# Fitting a nanobody to a YCII-related domain

A surface that mixes helices, loops and an exposed strand poses several chemical problems at once. Backbone groups need hydrogen-bond partners at the proper angle, nonpolar patches need side chains of matching shape, and charged groups need compensation for any water they lose. Here that surface belonged to a YCII-related domain-containing protein from Bacteroidota, and the binder was a nanobody (VHH).

Target sequence, possibly one domain of the protein: MKQYLITGYDHTDEGALKRRMDVRPHHLDGVHELLANNNYVMGGSILDDAGKMIGSVMVLQFETEEELEAWKKGEIYITAGVWETVDVKPFRVAVSVAM

Starting nanobody: EVQLVESGGGVVQPGGSLRLSCAASGFTFSDELMYWYRQAAGIERELIASISGGGFTFYVDSVKGRFTISRDNSENTMYLQMNSLRAEDTGLYYCAKRRLTITGNTIRTARDPDVWGQGTLVTVSS

Modelled complex:
């Protein structure tokens, strides 16, 4: 499988955290589907100094670029406008641990 | 010109069903993320469902299991099947699209949709 580093940053307006939290259960449902299909390697929230969620990092893996593009079109943090920007880079996990 | 036109609203009794349509023109419909929003009196528009070009769907909890979003790319039309309607579902229903900009490896997503339909009224009352 080809691996990708996904780095998303939320919008910075007063409503940004609420938008994230409103749809976060659905985002996590998507992560569980990715896990079930062996597409999820790891991920988590980017925090500011006060511990507030302001973005996300994910390492995903897919057999094809078409699968990656389908994920981009279905990811709720993209489609509901939680992330202002998301960067997608080819990636290779060097070391990982079971969680 | 980008245009979205909703239809199918009406008056129904609690427990009833309606099917809304959103006819799209002026853009490549099959590639676009499409949305249904709802506005009750005195409340801001709220996202209720979305569907990607590839058919991935999202629903807010208040409609999950009762509403089904779908699309027919050959007809440039998105649908919302609403079942088990409740009084709290009363409102104006809008279809919308959101601007996405792709530059290299980066996707930039607008906070709010940039194109809206006129809305279609759904009234649930006995």
């Amino acid at each position: 499988m080809k691996q990708y580093l996904i780095t998303g940053y939320d919008h910075t307006d007063e409503g940004a955290l609420k938008r994230r939290m409103d749809v976060r259960p659905h985002h996590l449902d998507g992560v569980h589907e990715l896990l079930a299909n062996n597409n999820y390697v790891m991920g988590g929230s980017i925090l500011d100094d006060a511990g507030k969620m302001i973005g996300s990092v994910m390492v995903l893996q897919f057999e094809t670029e078409e699968e990656l593009e389908a994920w981009k079109k279905g990811e709720i943090y993209i489609t509901a406008g939680v992330w202002e920007t998301v960067d997608v880079k080819p990636f290779r996990v060097a070391v990982s641990v079971a969680m | 010109e980008v245009q979205l036109v909703e239809s199918g609203g009406g008056v129904v009794q609690p427990g009833g069903s309606l099917r809304l349509s959103c006819a799209a023109s002026g853009f490549t419909f099959s590639d676009e993320l499409m949305y249904w929003y709802r506005q009750a009196a005195g409340i801001e528009r709220e996202l209720i469902a979305s569907i990607s070009g590839g058919g991935f769907t999202f629903y807010v909890d208040s409609v999950k299991g009762r509403f089904t979003i779908s699309r027919d790319n050959s007809e440039n039309t998105m649908y919302l099947q609403m079942n088990s309607l409740r009084a709290e579902d009363t409102g104006l229903y809008y279809c919308a699209k959101r601007r996405l900009t792709i530059t290299g490896n980066t996707i930039r997503t607008a906070r709010d949709p940039d194109v809206w339909g006129q809305g279609t009224l759904v009234t649930v009352s006995s």

All structures were modeled, so read every effect on binding as a prediction rather than a measurement. Residues are numbered sequentially along each chain, with no antibody numbering scheme. Each step ranked a variant against the best design so far, from which it was made.

## Step 1: F56→S and R108→T

The substitutions F56→S in CDR2 and R108→T in CDR3 were together predicted to weaken binding. F56 had rested against the target's helical G74, and R108 against its strand residue T85. Both replacements were smaller and may have covered less surface, but the variant could not be placed reliably on the target. The starting design stayed.

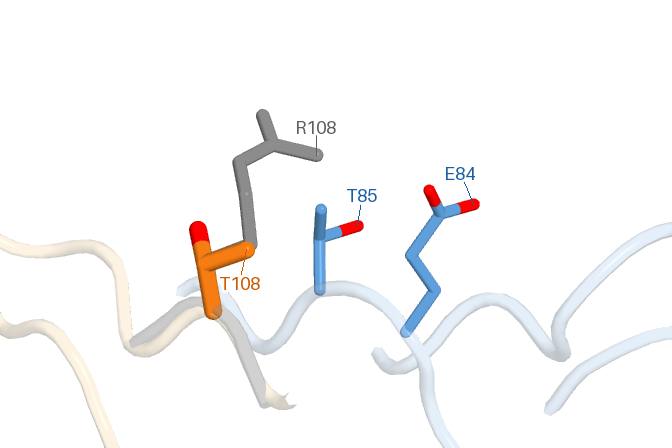
R108→T near target E84 and T85, with the old side chain in gray, the new one in orange and target residues in blue. The close-ups each come from a single predicted structure, whose polar contacts are dashed; the description keeps to bonds found in a majority of the models.

## Step 2: G53→S and N105→T

Pairing G53→S with N105→T gave a design that was superior by the score. In CDR3, T105 kept the backbone hydrogen bond to target V88 and added a hydrogen bond to target D87, although the packing against V88 went. In CDR2, S53 grazed target K73, where glycine had made no steady contact. The binder's I107 also gained contact with target I78.

Threonine favors extended backbones and carries a hydroxyl, which plausibly suited a strand bearing an aspartate. Neither substitution was tested alone, and both were carried forward.

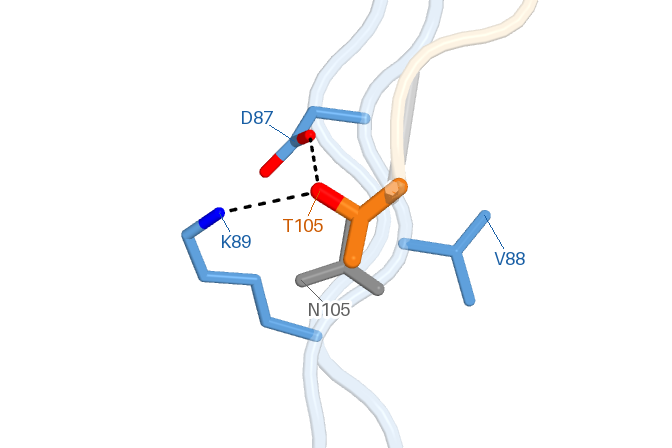
N105→T beside target D87, V88 and K89.

## Step 3: S50→Q and R98→N

The predicted effect of S50→Q with R98→N was strongly negative. R98, in CDR3, had hydrogen-bonded to the backbone of target T79 while lying against A80 and G81, where a helix gives way to a loop. S50, in CDR2, had only brushed T79. No dependable complex emerged, but asparagine may have been too short to stand in for arginine, or glutamine too large for the serine's place. Neither was kept.

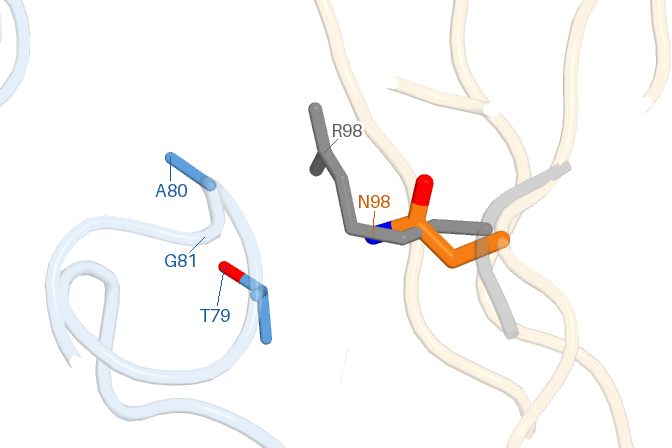
R98→N near target T79, A80 and G81, with the variant overlaid on the earlier design's pose.

## Step 4: I107→L and T109→S

Two conservative CDR3 substitutions, I107→L and T109→S, made the design inferior by the score and were dropped. The backbone hydrogen bonds survived, from position 107 to target V86 and from 109 to target H11 and E84. Leucine, however, packed only against V86, whereas isoleucine had also reached target K72 and I78.

Elsewhere, binder R98 lost contact with target A80, and binder S52 gained a hydrogen bond to the backbone of target K73. The pattern suggested that side-chain shape mattered even with the backbone pairing intact.

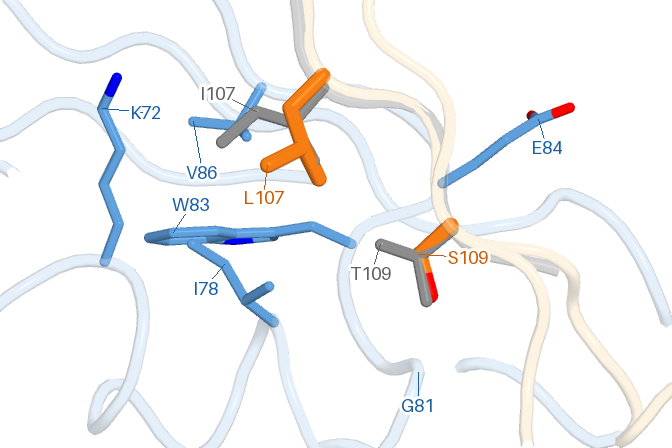
I107→L and T109→S among target K72, I78, G81, W83, E84 and V86.

## Step 5: R108→E

On its own, R108→E was predicted to weaken binding. In the best design so far, R108 formed a salt bridge with target E84 as well as lying against T85. Glutamate would put one negative charge near another, a likely cost, although the variant's position on the target was too uncertain to confirm it. Arginine stayed.

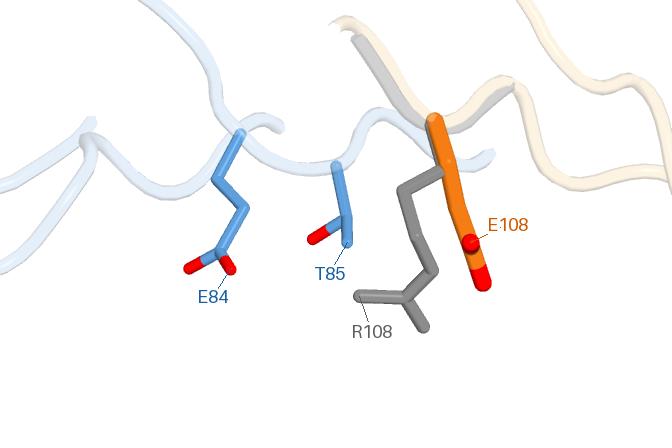
R108→E next to target E84 and T85.

## Step 6: T106→S

The single substitution T106→S was far inferior by the score and was set aside. This CDR3 threonine had hydrogen-bonded to target D87. Serine retains the hydroxyl, so that contact does not explain so large a loss, and the variant had no trustworthy binding geometry to inspect. Threonine's extra methyl group may have helped hold the backbone extended and the hydroxyl in position.

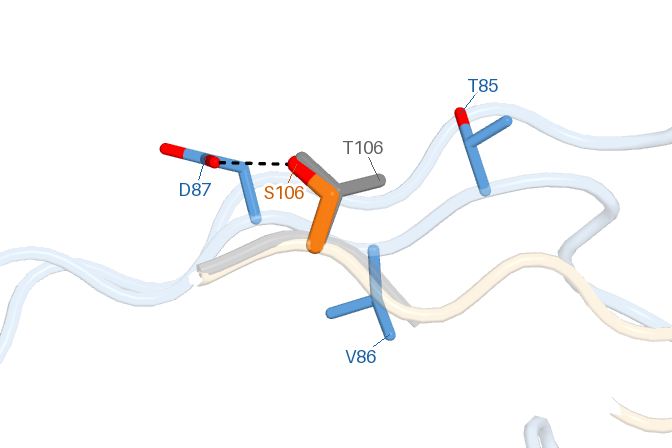
T106→S alongside target T85, V86 and D87.

## Step 7: R98→F and A110→Q

Combining R98→F with A110→Q was predicted to weaken binding greatly. A phenyl ring cannot donate a hydrogen bond as arginine had to the backbone of target T79. A110, also in CDR3, had sat at the edge of contact with target H11 and G81, perhaps with little room for glutamine. The binding mode was unresolved, and both substitutions were discarded.

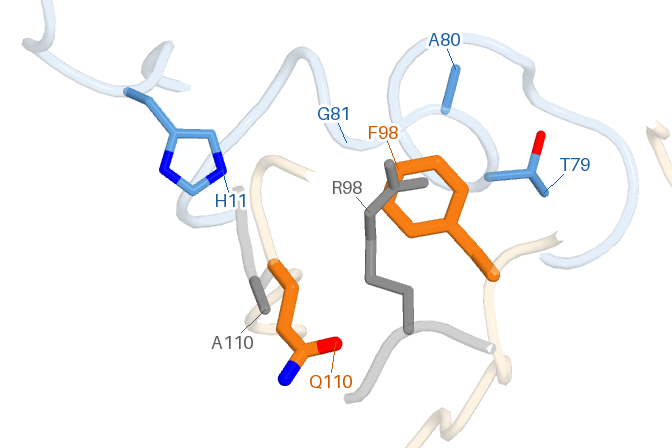
R98→F and A110→Q with target H11, T79, A80 and G81.

## Step 8: T105→R and R108→N

For T105→R with R108→N, the predicted effect was sharply negative. The pair removed the threonine that bonded to target D87 and the arginine that paired with target E84. An arginine at 105 might seem a good match for D87, but target K89 lay nearby, and a long, flexible chain may have supported strand pairing less well. With no reliable model of the complex, these remained inferences. The pair was not retained.

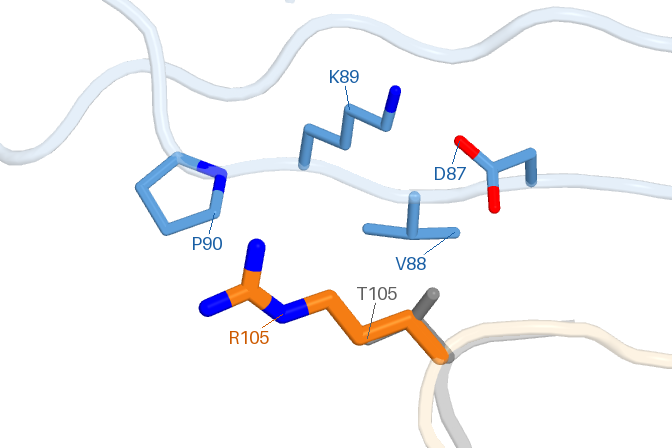
T105→R near target D87, V88, K89 and P90.

## Step 9: L100→V and R108→Y

The variant carrying L100→V and R108→Y was inferior by the score and went no further. L100, in CDR3, had made only glancing contact with target I78. Tyrosine at 108 lacked the positive charge that had complemented target E84, as did every other replacement tried there so far. That was a plausible cause, though the new contacts could not be established.

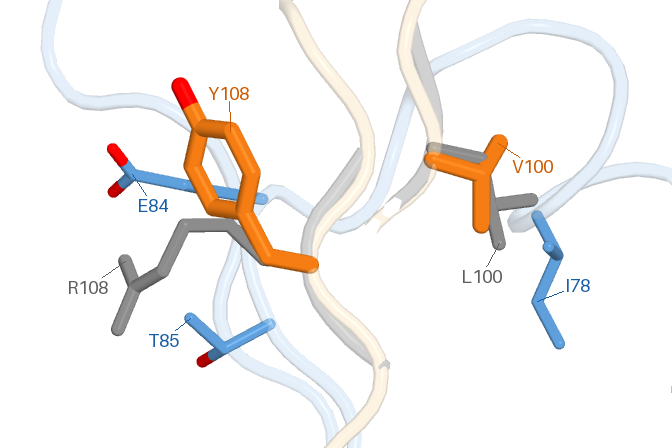
R108→Y and L100→V with target I78, E84 and T85.

## Step 10: R98→V and R108→Y

When R108→Y came with R98→V instead, binding was predicted to weaken severely. Both arginines were gone, one from beside target T79 and the other from beside target E84, and the nanobody found no convincing placement. Because step 9 had shared the tyrosine and lost less, the comparison suggested that R98→V cost more than L100→V. The best design so far was unchanged.

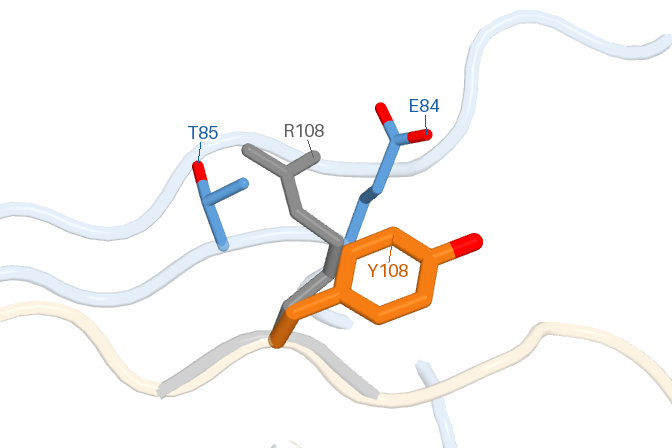
R108→Y beside target E84 and T85.

## Step 11: L33→Q and I107→W

L33→Q together with I107→W had a large negative predicted effect. L33, in CDR1, had leaned on target T79, while I107 had nestled among target K72, I78 and V86. Tryptophan may have been too bulky for that space between helix and strand. The modeled arrangement was uncertain, however, and glutamine's share could not be separated. Both were rejected.

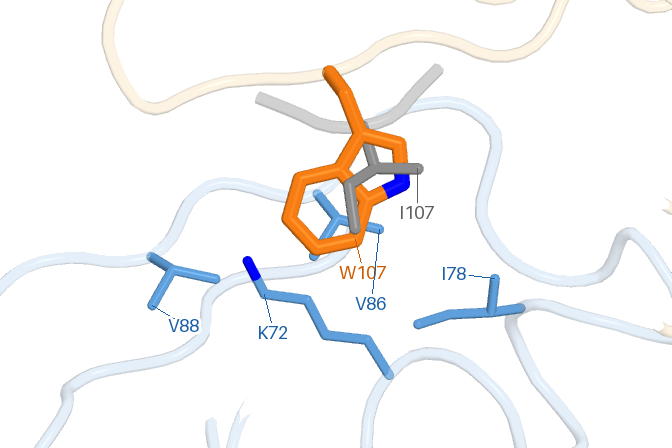
I107→W among target K72, I78, V86 and V88.

## Step 12: L33→D and I102→E

Two acidic substitutions, L33→D and I102→E, were predicted to strengthen binding greatly. I102, in CDR3, had made no consistent contact, but E102 formed a salt bridge with the target's helical K72, despite approaching the like charge of target E69. D33 packed against target T79 as leucine had, and binder S52 gained a hydrogen bond to the backbone of target K73.

The salt bridge was the most visible explanation, since it turned an unengaged nonpolar position into a partner for lysine. The substitutions came together, though, and both entered the best design so far.

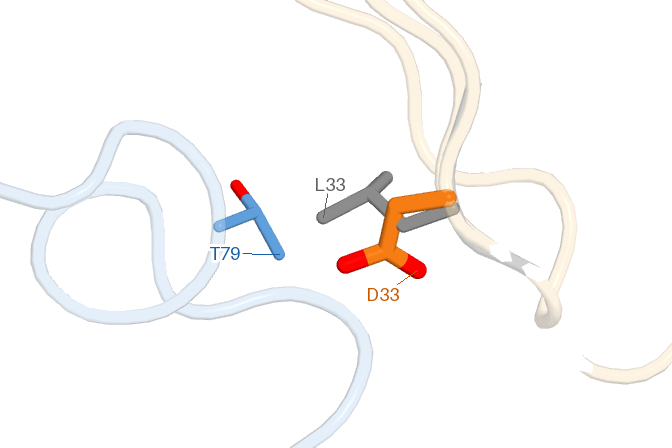
L33→D next to target T79.

## Step 13: G54→Y

With G54→Y alone, the predicted effect was positive. The CDR2 glycine had scarcely reached target K73, whereas tyrosine lay against both A70 and K73 on the target helix. An aromatic ring can cover an alanine methyl and the hydrocarbon stretch of a lysine, which probably accounted for the gain. Y54 was carried forward.

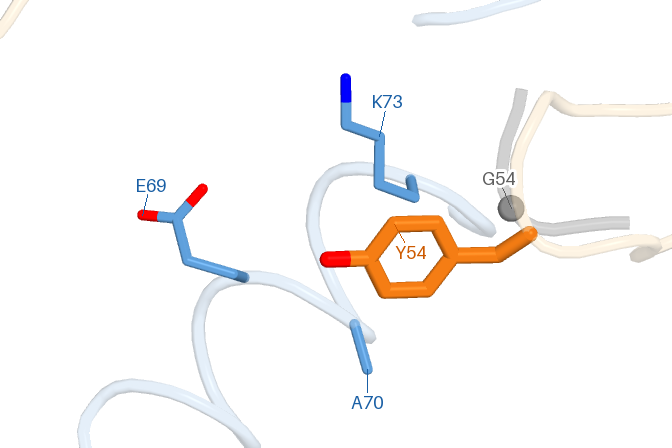
G54→Y with target E69, A70 and K73.

## Step 14: R98→L and L100→F

Introducing R98→L and L100→F left the design far inferior by the score. Leucine's side chain could not reproduce R98's hydrogen bond to the backbone of target T79, and phenylalanine added bulk where L100 had just skimmed target I78. No clear bound arrangement was obtained, and neither was adopted. Asparagine, phenylalanine, valine and leucine at 98 had now all accompanied large losses, though always with a second substitution.

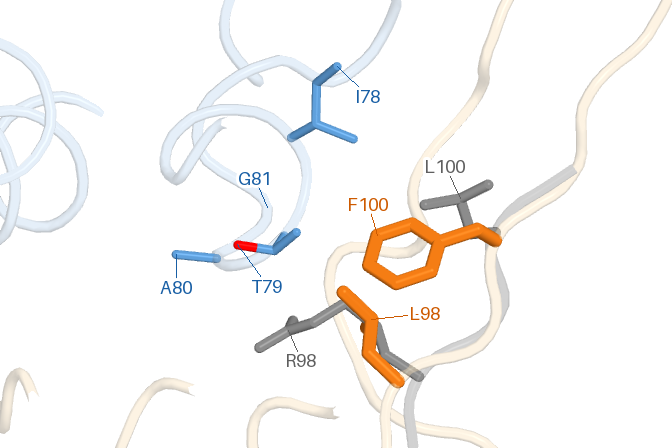
R98→L and L100→F near target I78, T79, A80 and G81.

## Step 15: I107→Y

By itself, I107→Y was predicted to weaken binding substantially. Tyrosine kept the backbone bond to target V86 and still touched K72 and V86, but it lost target I78. The disturbance also spread: binder E102 lost its salt bridge with target K72 and its proximity to E69, and binder T105 lost its packing against target K89. The ring apparently could not fit without unsettling its neighbors, so isoleucine remained.

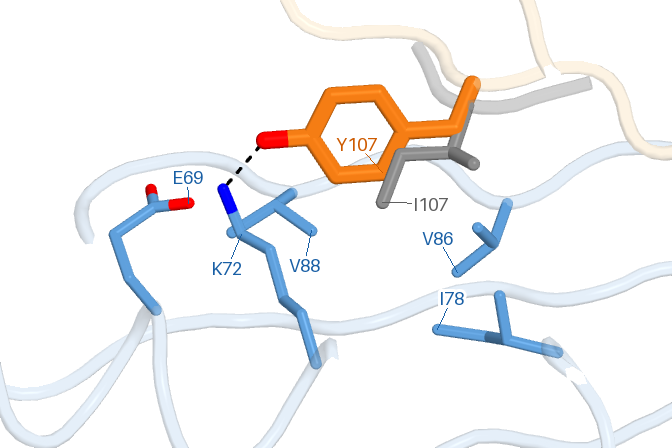
I107→Y among target E69, K72, I78, V86 and V88.

## Step 16: D33→G and T109→V

The predicted effect of D33→G with T109→V was negative. In the best design so far, T109 hydrogen-bonded to the backbone of target I78 and rested against target G81. Valine, similar in shape but without a hydroxyl, traded those contacts for packing against I78 while keeping its own backbone bonds. Binder I107 lost its contact with I78.

The missing hydroxyl was a reasonable suspect, but glycine at 33 also gave up a by then faint contact with target T79 and may have loosened CDR1. Neither was kept.

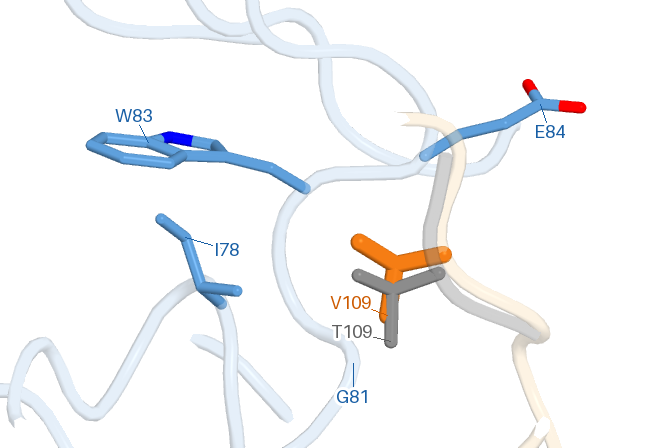
T109→V near target I78, G81, W83 and E84.

## Step 17: Y54→G and T109→I

Y54→G combined with T109→I was inferior by the score and was dropped. Returning to glycine removed the packing against target A70 and K73 gained in step 13. I109 touched target I78 and W83 but, like valine, lacked the hydrogen bond to the I78 backbone. Binder F56 also lost target K73 and binder I107 lost I78, while binder R98 picked up target G81. The added packing apparently did not repay these losses.

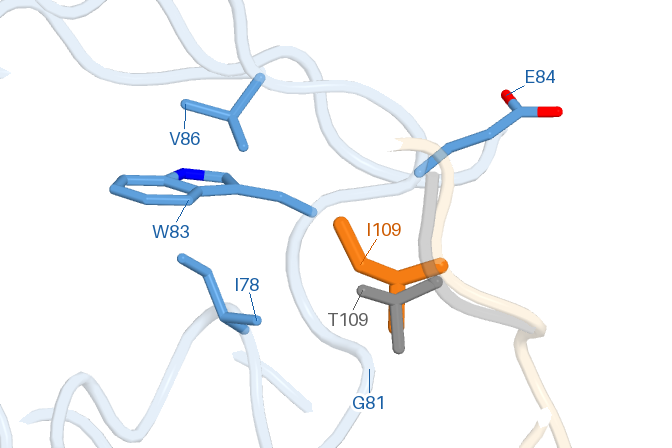
T109→I with target I78, G81, W83, E84 and V86.

## Step 18: T57→N and E102→A

T57→N and E102→A together were predicted to weaken binding sharply. Position 57, in CDR2, only grazed target H26 with either side chain. Alanine at 102 lost the salt bridge to target K72, and binder T105 no longer packed against target K89. Any relief from the like charge of target E69 was evidently insufficient. This supported the reading of step 12 without isolating E102, and both substitutions were discarded.

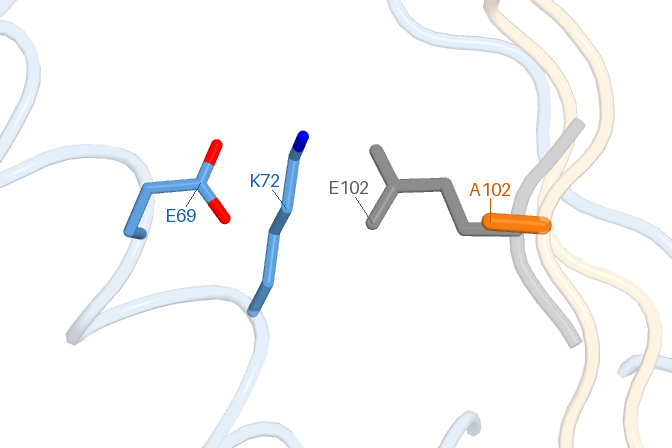
E102→A near target E69 and K72.

## The resulting design

The best design overall came from step 13 and carried L33→D, G53→S, G54→Y, I102→E and N105→T. It was far superior to the start by the score, and its interface was modeled with confidence.

Final nanobody: EVQLVESGGGVVQPGGSLRLSCAASGFTFSDEDMYWYRQAAGIERELIASISSYGFTFYVDSVKGRFTISRDNSENTMYLQMNSLRAEDTGLYYCAKRRLTETGTTIRTARDPDVWGQGTLVTVSS

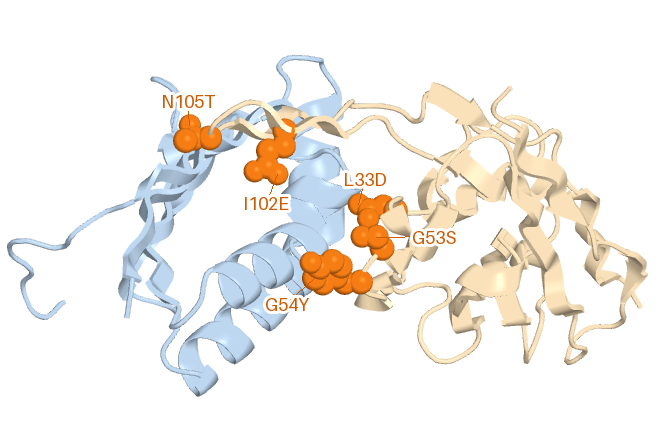
The whole final complex, with the target in pale blue, the binder in pale orange and side chains that differ from the start as orange spheres.

## What this target wants from a binder

The predictions favored a CDR3 that ran along the target's strand, with T105, I107 and T109 pairing backbone to backbone with target V88, V86 and E84. Compact, beta-branched side chains suited this stretch. Threonines at 105 and 106 bonded to target D87, threonine at 109 bonded to the backbone of target I78, and isoleucine at 107 filled the space among target K72, I78 and V86.

Around that core, they favored glutamate at 102 facing target K72, arginine at 98 reaching the backbone of target T79, and arginine at 108 beside target E84 and T85, although the salt bridge to E84 was absent from the final model. Aromatic residues covered the helices, with Y54 on target A70 and K73, F56 on K73 and G74, and F58 on V23, H26 and I76. Binder Y35 bonded to target T79 and binder R111 paired with target D13, but like F58 they were never varied.

The clearest things to avoid, each tested alone, were serine at 106, tyrosine at 107 and glutamate at 108. Paired substitutions also argued against replacing R98, removing the charge at 102, or putting a purely nonpolar side chain at 109. Overall, the predictions favored adding contacts at the rim of the interface while preserving the close fit along the strand.